The surface that the binder covers on the DUF4919 domain-containing protein from Chryseobacterium is built mostly from helices. Its middle is greasy, rich in leucine and phenylalanine, while lysine, arginine and aspartate are scattered through it and around its rim. Everything below is computed, not measured: both the structures and the verdicts on binding come from a model's scoring of the interface.

Target sequence: MKYPFFLLFILFSVFGFSQKSKIDLKAIEKSLKSSDSPYNYEKLIFKYKGYPKSLDSIESQYLYYGRNYRSDKISTSEDSFKNLVDAFKQNNFADCIKQGKELYDKDPTNLDILLILLRAYDSVKDGNNFMHHLNQFRALTDGIKSSGDGASEKQPISSIL

Starting design: EEEEVDENGYSLSDREKMRPVFDLLDKALKSIDDDDDDDDDDESEAIESSFSAVLRLALKVLQ

Structure prediction before any mutation:
Amino acid sequence: MKYPFFLLFILFSVFGFSQKSKIDLKAIEKSLKSSDSPYNYEKLIFKYKGYPKSLDSIESQYLYYGRNYRSDKISTSEDSFKNLVDAFKQNNFADCIKQGKELYDKDPTNLDILLILLRAYDSVKDGNNFMHHLNQFRALTDGIKSSGDGASEKQPISSIL
Amino acid sequence: EEEEVDENGYSLSDREKMRPVFDLLDKALKSIDDDDDDDDDDESEAIESSFSAVLRLALKVLQ
């Protein structure tokens, strides 16, 4: 019996509620900051950047939802992100890769940046980088699905975080 | 493992699964450039909405 479609989880809309998701934001924040935890951010991001297929669904949940506690997030309203979208609109996929990699270095679990990189690497037929980032994208989306987030047809995935 | 990569390093199954995601991304983001990109808040909301739709589709096709 699978429960990911049963649980809809957006931090503020589900405050104080019995969610069957595995998302415990307090535990995530504590673990990300603890050097002794196997879910310490530096340990998770090392696996994510080098060996994304090695992440299990719990590690992926901690990494993805732990982004909420990062100060170096990039939002769609920032000029650097809008510049990336502008390059995309112009079909300048080489520039999408250049700019996208710079933003990825700052915010490596940002699914929007990954989508642009995936599209751009596909366009220039760089299958190795495409597959590497697709493995990262899969790890994060598997973590989201196992938490129940995004199970509803209208539920945004990262808009509240 | 179950699928060979092609001459460009792709898994053919994974690449084909992502095609509709990329088609939607192309269509959604390019529809925003109707010469009203001077307004940062409305543009940002349209961008965010576009990515939310694309991500929802990606979750479906990558099952």
């Amino acid at each position: 019996m699978k429960y990911p479609f049963f649980l809809l989880f957006i931090l503020f809309s589900v405050f104080g509620f019995s969610q069957k998701s595995k998302i415990d934001l307090k535990a995530i924040e504590k673990s990300l900051k603890s050097s002794d935890s196997p879910y310490n951010y530096e340990k998770l991001i090392f696996k994510y950047k080098g060996y994304p297929k090695s992440l299990d669904s719990i590690e992926s949940q901690y990494l993805y939802y732990g982004r909420n506690y990062r100060s170096d997030k990039i939002s769609t309203s920032e000029d650097s992100f809008k510049n990336l979208v502008d390059a995309f609109k112009q079909n300048n996929f080489a520039d999408c890769i250049k700019q996208g990699k710079e933003l990825y270095d700052k915010d490596p679990t940002n699914l929007d940046i990954l989508l642009i990189l995936l599209r751009a690497y596909d366009s220039v037929k760089d299958g190795n980088n495409f597959m590497h980032h697709l493995n990262q994208f899969r790890a994060l989306t598997d973590g989201i699905k196992s938490s129940g987030d995004g199970a509803s047809e209208k539920q945004p995935i990262s808009s509240i975080l | 493992e179950e699928e060979e990569v092609d001459e460009n390093g792709y898994s053919l199954s994974d690449r084909e699964k992502m095609r509709p995601v990329f088609d939607l991304l192309d269509k959604a983001l390019k529809s925003i450039d109707d010469d009203d990109d001077d307004d940062d808040d409305d543009e940002s909301e349209a961008i965010e909405s576009s990515f939310s739709a694309v991500l929802r589709l990606a979750l479906k096709v990558l099952q």

The starting binder is a 63-residue protein that meets this surface with two helices and the loops beside them. On the first helix, Phe22, Leu25 and Leu29 face the target's Leu118, Phe88 and Leu115. On the second, Ile47, Phe51, Val54, Leu55 and Leu59 run along the target from Phe81 to Lys145. Charged binder residues such as Asp14, Arg15 and Asp26 pair with the target's Arg138, Asp122 and Arg119. Each trial below is compared with the running best, which at first is this design.

## Trial 1

The mutation is valine in place of Tyr10, in the loop before the first helix. Predicted affinity rises, and Val10 is carried forward into the running best. Tyr10 hydrogen-bonds to the target's Asp122 and to the backbone of Tyr121, and touches Lys125, Gly127 and Phe130. Val10 gives up the hydrogen bonds and rests against Gly127, Phe130 and Met131. Valine is at home beside such nonpolar side chains, but since more contacts are lost than gained, they do not really explain the rise.

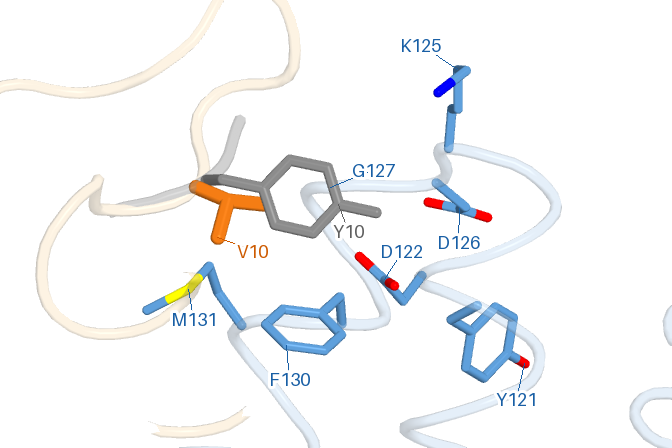
Valine in place of Tyr10 near the target's Asp122, Phe130 and Met131, with the old side chain gray, the new one orange and the target blue. In every panel, a dashed line is a polar contact in that particular model; the discussion ignores those that don't recur across predictions.

## Trial 2

Two mutations come together: phenylalanine in place of Leu29, on the first helix, and proline in place of Ala58, on the second. The double mutant is expected to be a far weaker binder, so neither change is kept. Phe29 still meets the target's Phe88 and adds Val85, and Pro58 still touches Phe137, so the contacts give no warning. Proline tends to disrupt a helix, which may be the cause, but the pair is not separated here.

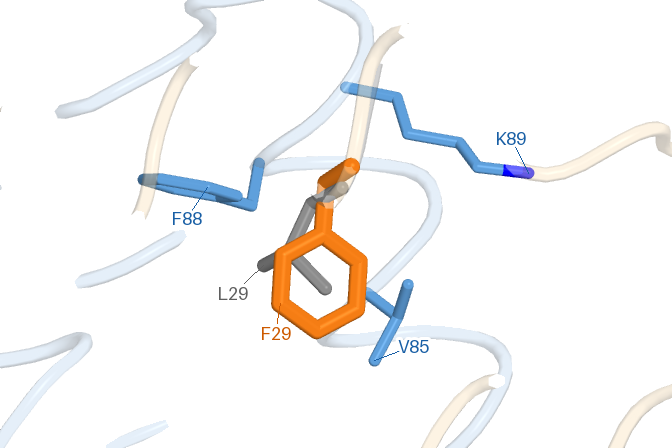
Phenylalanine in place of Leu29, beside the target's Val85, Phe88 and Lys89.

## Trial 3

Lysine in place of Glu43, on the second helix, is the mutation. Predicted affinity stays about level, and the running best is unchanged. Glu43 sits near the target's Asp86, which has the same negative charge; Lys43 turns that into a salt bridge. The better-matched charge brings no visible benefit, perhaps because charged groups at a rim already interact well with water.

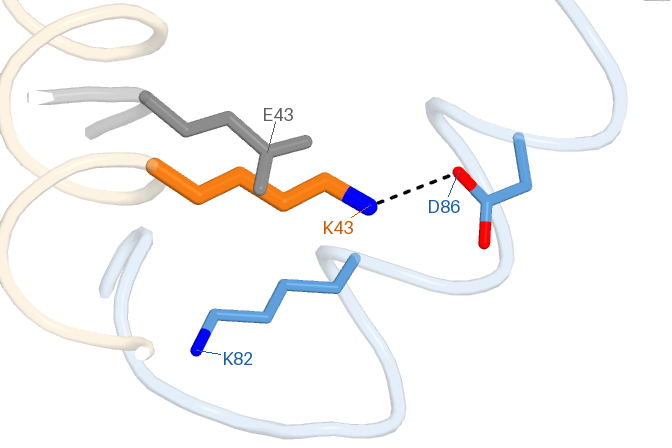
Lysine in place of Glu43, near the target's Lys82 and Asp86.

## Trial 4

Here lysine in place of Ile32, in the loop after the first helix, is paired with alanine in place of Gln63, the binder's last residue. The pair is predicted to bind more weakly and is dropped. Ile32 makes a hydrogen bond to the target's Lys89 through its backbone, and Lys32 has no lasting contact at all. Residue 63 hardly meets Lys145 before or after. A second positive charge near Lys89 is probably unwelcome, though the trial does not isolate it.

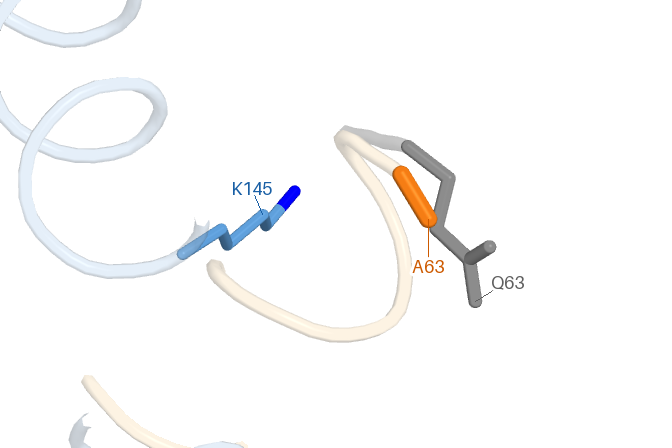
Alanine in place of Gln63, near the target's Lys145.

## Trial 5

The mutation is leucine in place of Phe22, midway along the first helix. The variant is predicted to bind about as tightly as the running best, which stays in place. Phe22 lies against the target's Leu118, Arg119, Asp122 and Phe130; Leu22 keeps all of these but Asp122. Val10 loses its contacts with Gly127 and Phe130, while the binder's Arg19 gains a salt bridge with Asp122. Leucine is smaller but still greasy, which may be enough to hold this spot.

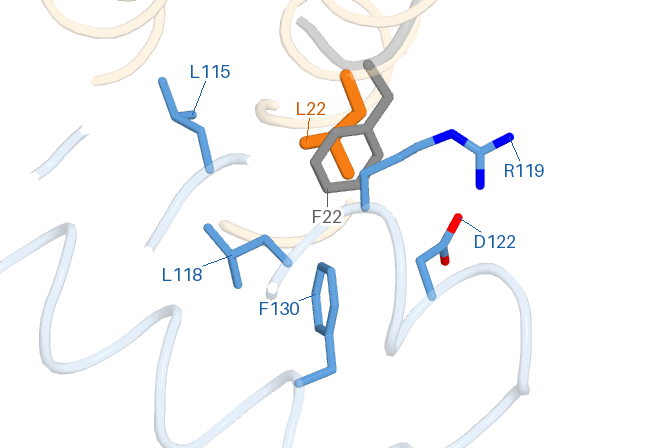
Leucine in place of Phe22, among the target's Leu118, Arg119, Asp122 and Phe130.

## Trial 6

Leucine in place of Asp14, at the start of the first helix, is combined with asparagine in place of Asp34, in the loop between the helices. No real change in predicted affinity follows, and neither mutation is adopted. Asp14 has a salt bridge with the target's Arg138; Leu14 instead lies against Arg138 and Leu134. Asp34 pairs with Lys89 but sits near the like-charged Asp86, to which Asn34 hydrogen-bonds. Gains and losses may simply cancel.

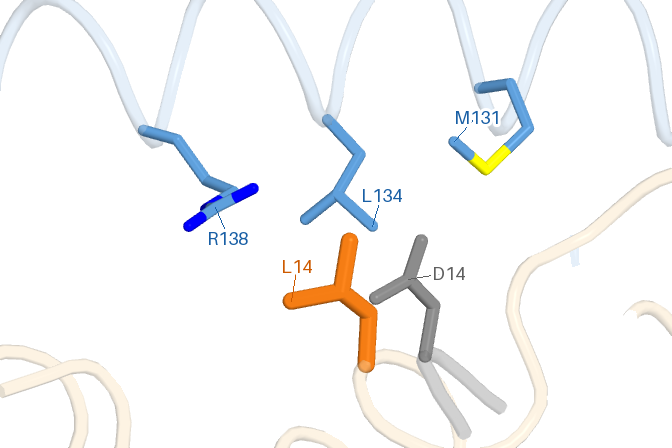
Leucine in place of Asp14, facing the target's Met131, Leu134 and Arg138.

## Trial 7

Tyrosine in place of Ala58, on the second helix, is the mutation. It is expected to be neither a stronger nor a weaker binder, and Ala58 remains. The small Ala58 touches the target's Phe137, and the larger Tyr58 reaches Thr141 as well. In exchange, Leu55 loses Phe137 and Leu59 loses Ile157. The added bulk probably displaces about as much contact as it brings.

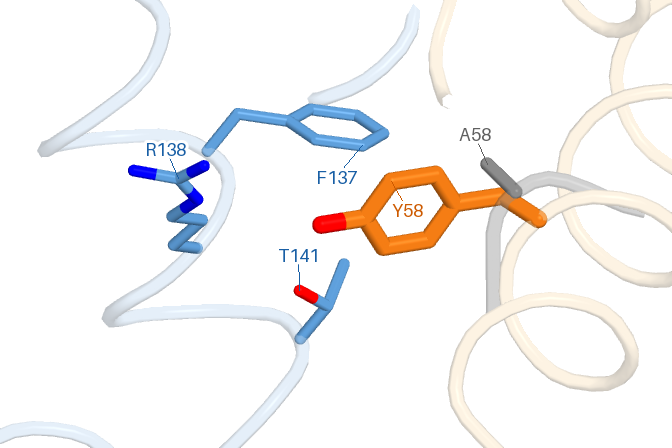
Tyrosine in place of Ala58, beside the target's Phe137, Arg138 and Thr141.

## Trial 8

This trial joins isoleucine in place of Leu25, on the first helix, with serine in place of Phe51, on the second. Predicted affinity falls sharply, and the running best stands. Phe51 lies among the target's Phe81, Asp112, Leu115 and Ile116, whereas Ser51 has only a hydrogen bond to Asp112. Ile25 keeps Leu115 but loses Phe88. Replacing a large aromatic side chain with a small polar one likely does much of the harm, although the two mutations are not tested apart.

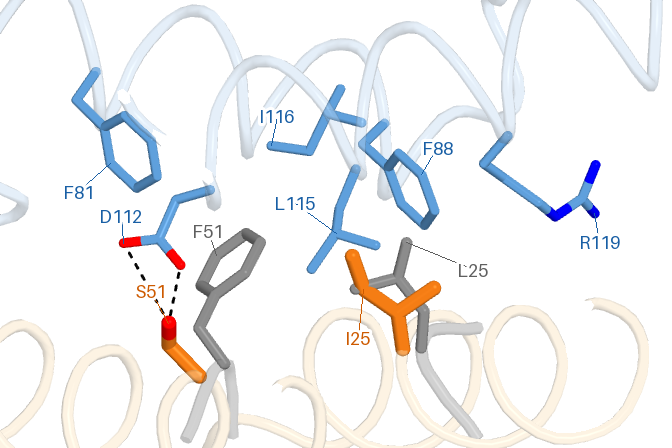
Serine in place of Phe51 and isoleucine in place of Leu25, around the target's Phe81, Phe88, Leu115 and Ile116.

## Trial 9

Methionine in place of Lys30, near the end of the first helix, comes with isoleucine in place of Glu43, on the second. Together they leave predicted affinity essentially where it was, and the running best does not change. Lys30 lies along the target's Lys89 and hydrogen-bonds to Asn91; Met30 keeps only the first contact. Glu43 is near Asp86, while Ile43 has no lasting contact. These rim positions seem to tolerate the loss of charge.

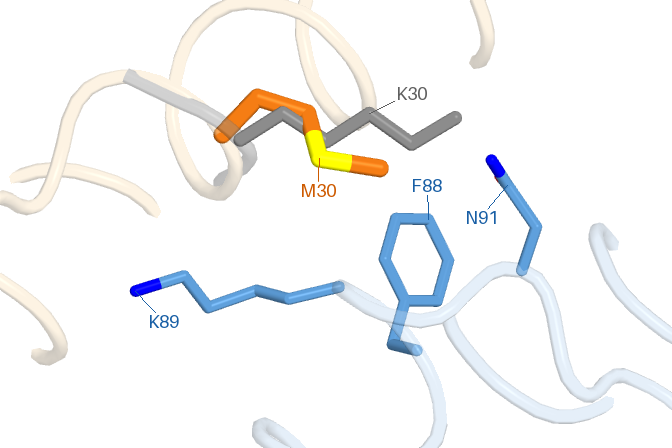
Methionine in place of Lys30, near the target's Phe88, Lys89 and Asn91.

## Trial 10

The mutations are proline in place of Leu25 and asparagine in place of Leu29, both on the first helix. This variant is expected to be a much weaker binder and goes no further. Leu25 lies against the target's Phe88 and Leu115, and Leu29 against Phe88. For the mutant, the model cannot place the binder with confidence, so no new contacts can be read. A proline within the helix and a polar residue in a greasy patch are both plausible causes, and they are not separated.

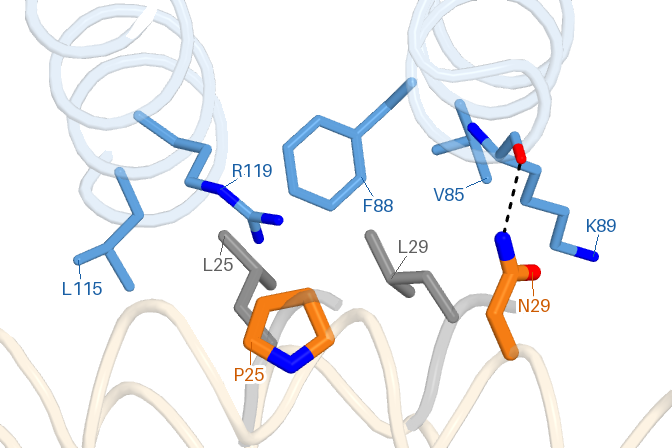
Asparagine in place of Leu29 and proline in place of Leu25, near the target's Val85, Phe88 and Leu115.

## Trial 11

Glutamine in place of Leu29, on the first helix, is the only mutation. It is predicted to bind more weakly, and Leu29 is retained. Gln29 still touches the target's Phe88, adds Lys89, and hydrogen-bonds to Asn91 and to the backbone of Phe88. Nearby, Lys30 loses Lys89 and Asp26 loses its contact with Arg119. The new hydrogen bonds apparently do not repay the cost of putting a polar side chain where a greasy one sat.

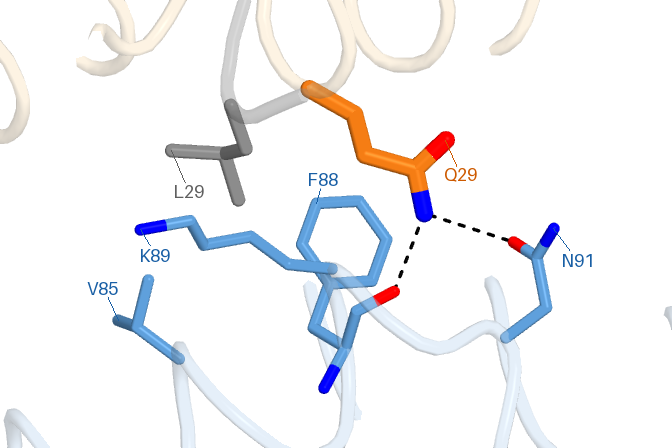
Glutamine in place of Leu29, with the target's Val85, Phe88, Lys89 and Asn91.

## Trial 12

Two mutations on the second helix are made at once: threonine in place of Ile47 and tryptophan in place of Phe51. Predicted affinity falls, and both are set aside. Ile47 touches the target's Thr76, Phe81 and Val85; Thr47 keeps none of them. Trp51 meets the same four residues as Phe51, but the binder's Val54 loses Leu115. The smaller, more polar threonine may contribute to the fall, though its share is unknown.

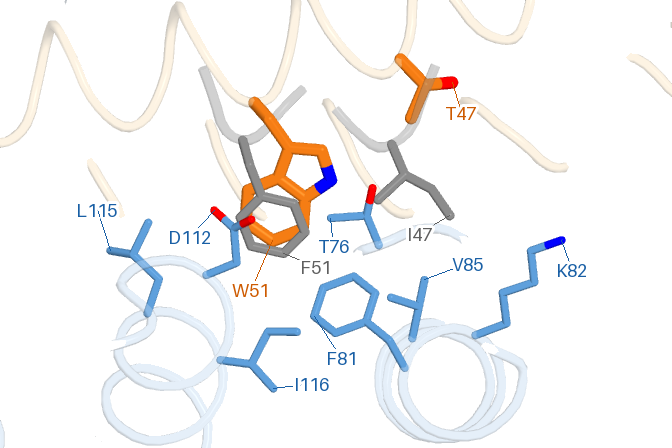
Tryptophan in place of Phe51 and threonine in place of Ile47, around the target's Thr76, Phe81, Val85 and Leu115.

## Trial 13

The mutation is methionine in place of Leu25, on the first helix. Predicted affinity barely moves, so Leu25 stays. Leu25 touches the target's Phe88 and Leu115, and Met25 keeps both while adding Ile116 and Arg119. Asp26 loses its contact with Arg119 in turn. Methionine is greasy and close to leucine in size, which fits the even result.

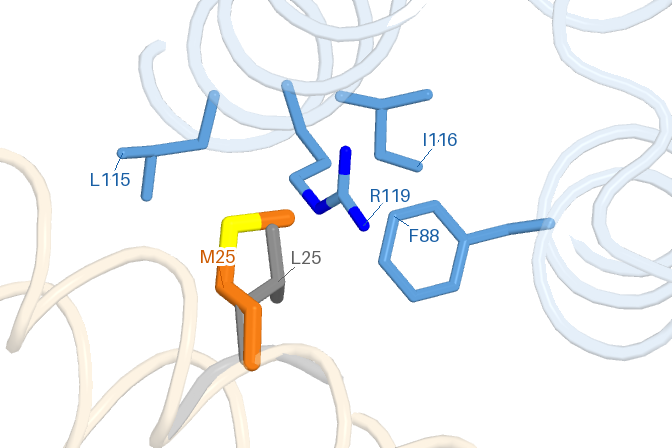
Methionine in place of Leu25, among the target's Phe88, Leu115, Ile116 and Arg119.

## Trial 14

Histidine in place of Val10, in the first loop, is joined by tyrosine in place of Asp26, on the first helix. The double mutant is predicted to bind neither more tightly nor more weakly, and the running best is kept. Val10 touches the target's Gly127, Phe130 and Met131; His10 has no lasting contact. Asp26 holds a salt bridge with Arg119, which Tyr26 gives up while staying against Phe88. The contacts lost would suggest a penalty, and those listed do not explain its absence.

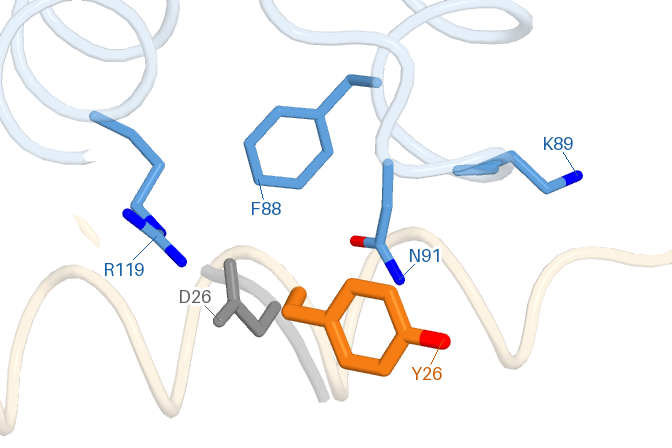
Tyrosine in place of Asp26, near the target's Phe88, Lys89, Asn91 and Arg119.

## Trial 15

Tryptophan in place of Phe51, on the second helix, is now made alone. It is expected to be a far weaker binder, and Phe51 remains. Trp51 touches the same target residues as before: Phe81, Asp112, Leu115 and Ile116. Around it, Ser44 loses Ser77 and Ile47 loses Thr76. Tryptophan is larger than phenylalanine and may crowd its neighbours, but the contacts show too little to account for so large a fall.

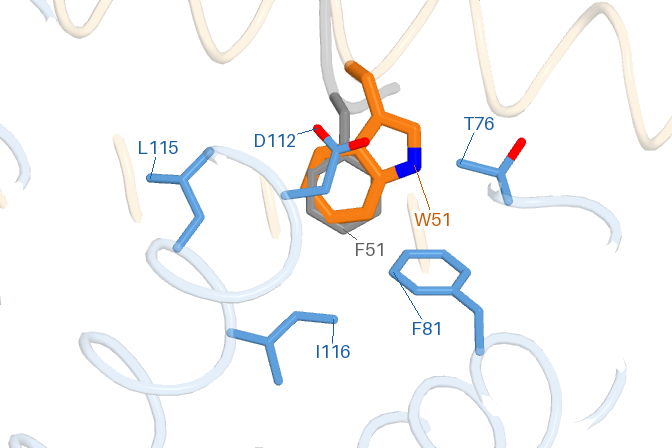
Tryptophan in place of Phe51, between the target's Phe81, Asp112, Leu115 and Ile116.

## Trial 16

Both mutations lie on the first helix: glutamine in place of Lys17 and tryptophan in place of Phe22. The pair is predicted to bind more tightly, and both are carried forward beside Val10. Lys17 sits near the target's Arg138, also positive; Gln17 removes that charge and scarcely meets Arg138. Trp22 keeps Leu118, Arg119 and Phe130 and adds Leu115, though it loses Asp122. Less repulsion and a larger greasy surface could each help, and the trial cannot divide the credit.

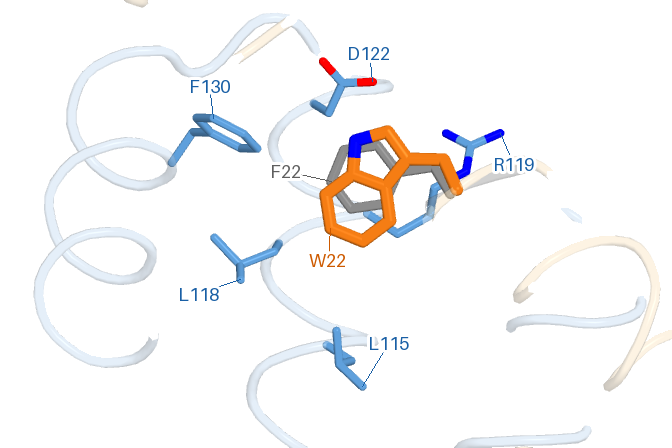
Tryptophan in place of Phe22, against the target's Leu115, Leu118, Arg119 and Phe130.

## Trial 17

Valine in place of Glu48, on the second helix, is the mutation. Predicted affinity is practically unchanged, and Glu48 stays. Glu48 only grazes the target's Thr76 and Leu161, while Val48 settles against Leu161. Meanwhile Ser44 loses Ser77 and Ile47 loses Val85. The small greasy gain at the edge is probably offset by these losses.

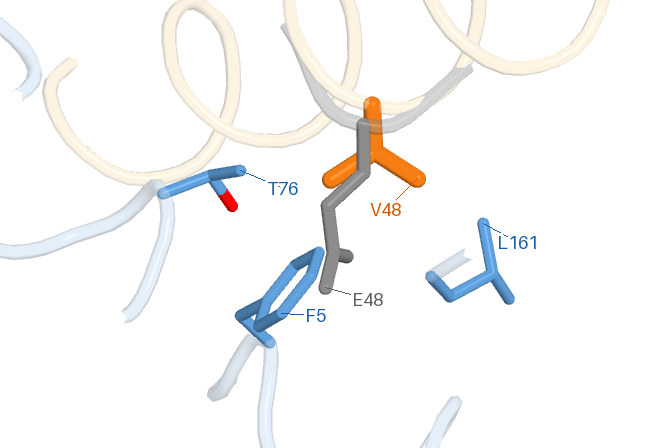
Valine in place of Glu48, near the target's Phe5, Thr76 and Leu161.

## Trial 18

Glutamine in place of Ser44 and arginine in place of Lys60, both on the second helix, are made together. The result is a predicted affinity on a par with the running best, which stands. Gln44 still touches the target's Ser77, and Arg60 keeps the salt bridge that Lys60 has with Glu153. Glu48 gains a hydrogen bond to Thr76, and Ile47 loses Phe81. With both main contacts preserved, an even result is unsurprising.

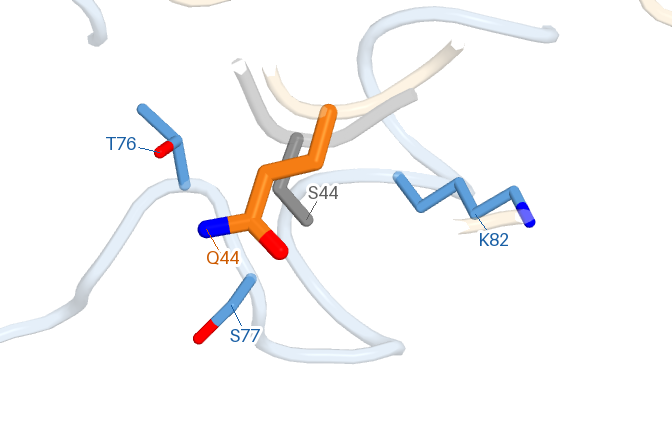
Glutamine in place of Ser44, near the target's Thr76, Ser77 and Lys82.

## The final design

The best design is the one from trial 16: the starting binder with Val10, Gln17 and Trp22. It is predicted to bind more tightly than the start.

Final design: EEEEVDENGVSLSDREQMRPVWDLLDKALKSIDDDDDDDDDDESEAIESSFSAVLRLALKVLQ

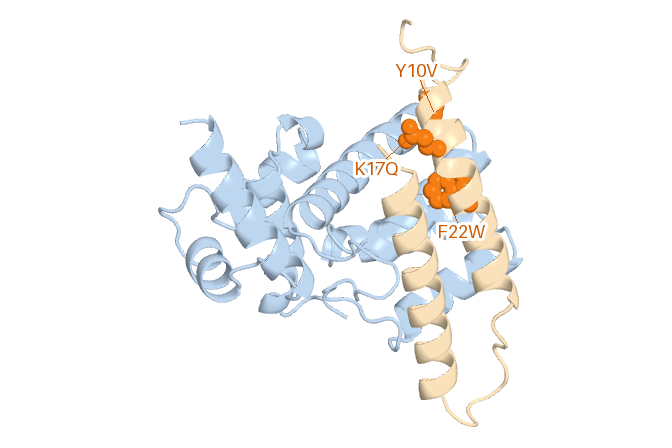
The whole final complex, with the target pale blue, the binder pale orange and the side chains that differ from the start shown as orange spheres.

## What this target wants from a binder

The predictions favor two helices that lay greasy side chains over the target's nonpolar middle. Position 51 is the most exacting: phenylalanine suits the site between Phe81, Asp112, Leu115 and Ile116, tryptophan alone is predicted to be far weaker, and serine appears in a pair that falls just as sharply. Position 29, against Phe88, favors leucine over glutamine. Position 25 accepts leucine or methionine. Position 22 needs a greasy side chain; leucine matches phenylalanine, and tryptophan belongs to the pair that improves, with glutamine at 17. At position 10, valine is preferred to tyrosine, for reasons the contacts leave open.

The rim is more forgiving. Changes at positions 43 and 48 leave predicted affinity level, as do the pairs that include 14, 26, 30, 34, 44 and 60, so an added salt bridge or hydrogen bond there should not be counted on.

Some choices look best avoided, with doubt because they were tested only in pairs: proline within either helix, at 25 or 58; lysine at 32, near the target's Lys89; and threonine at 47, where isoleucine touches Thr76, Phe81 and Val85.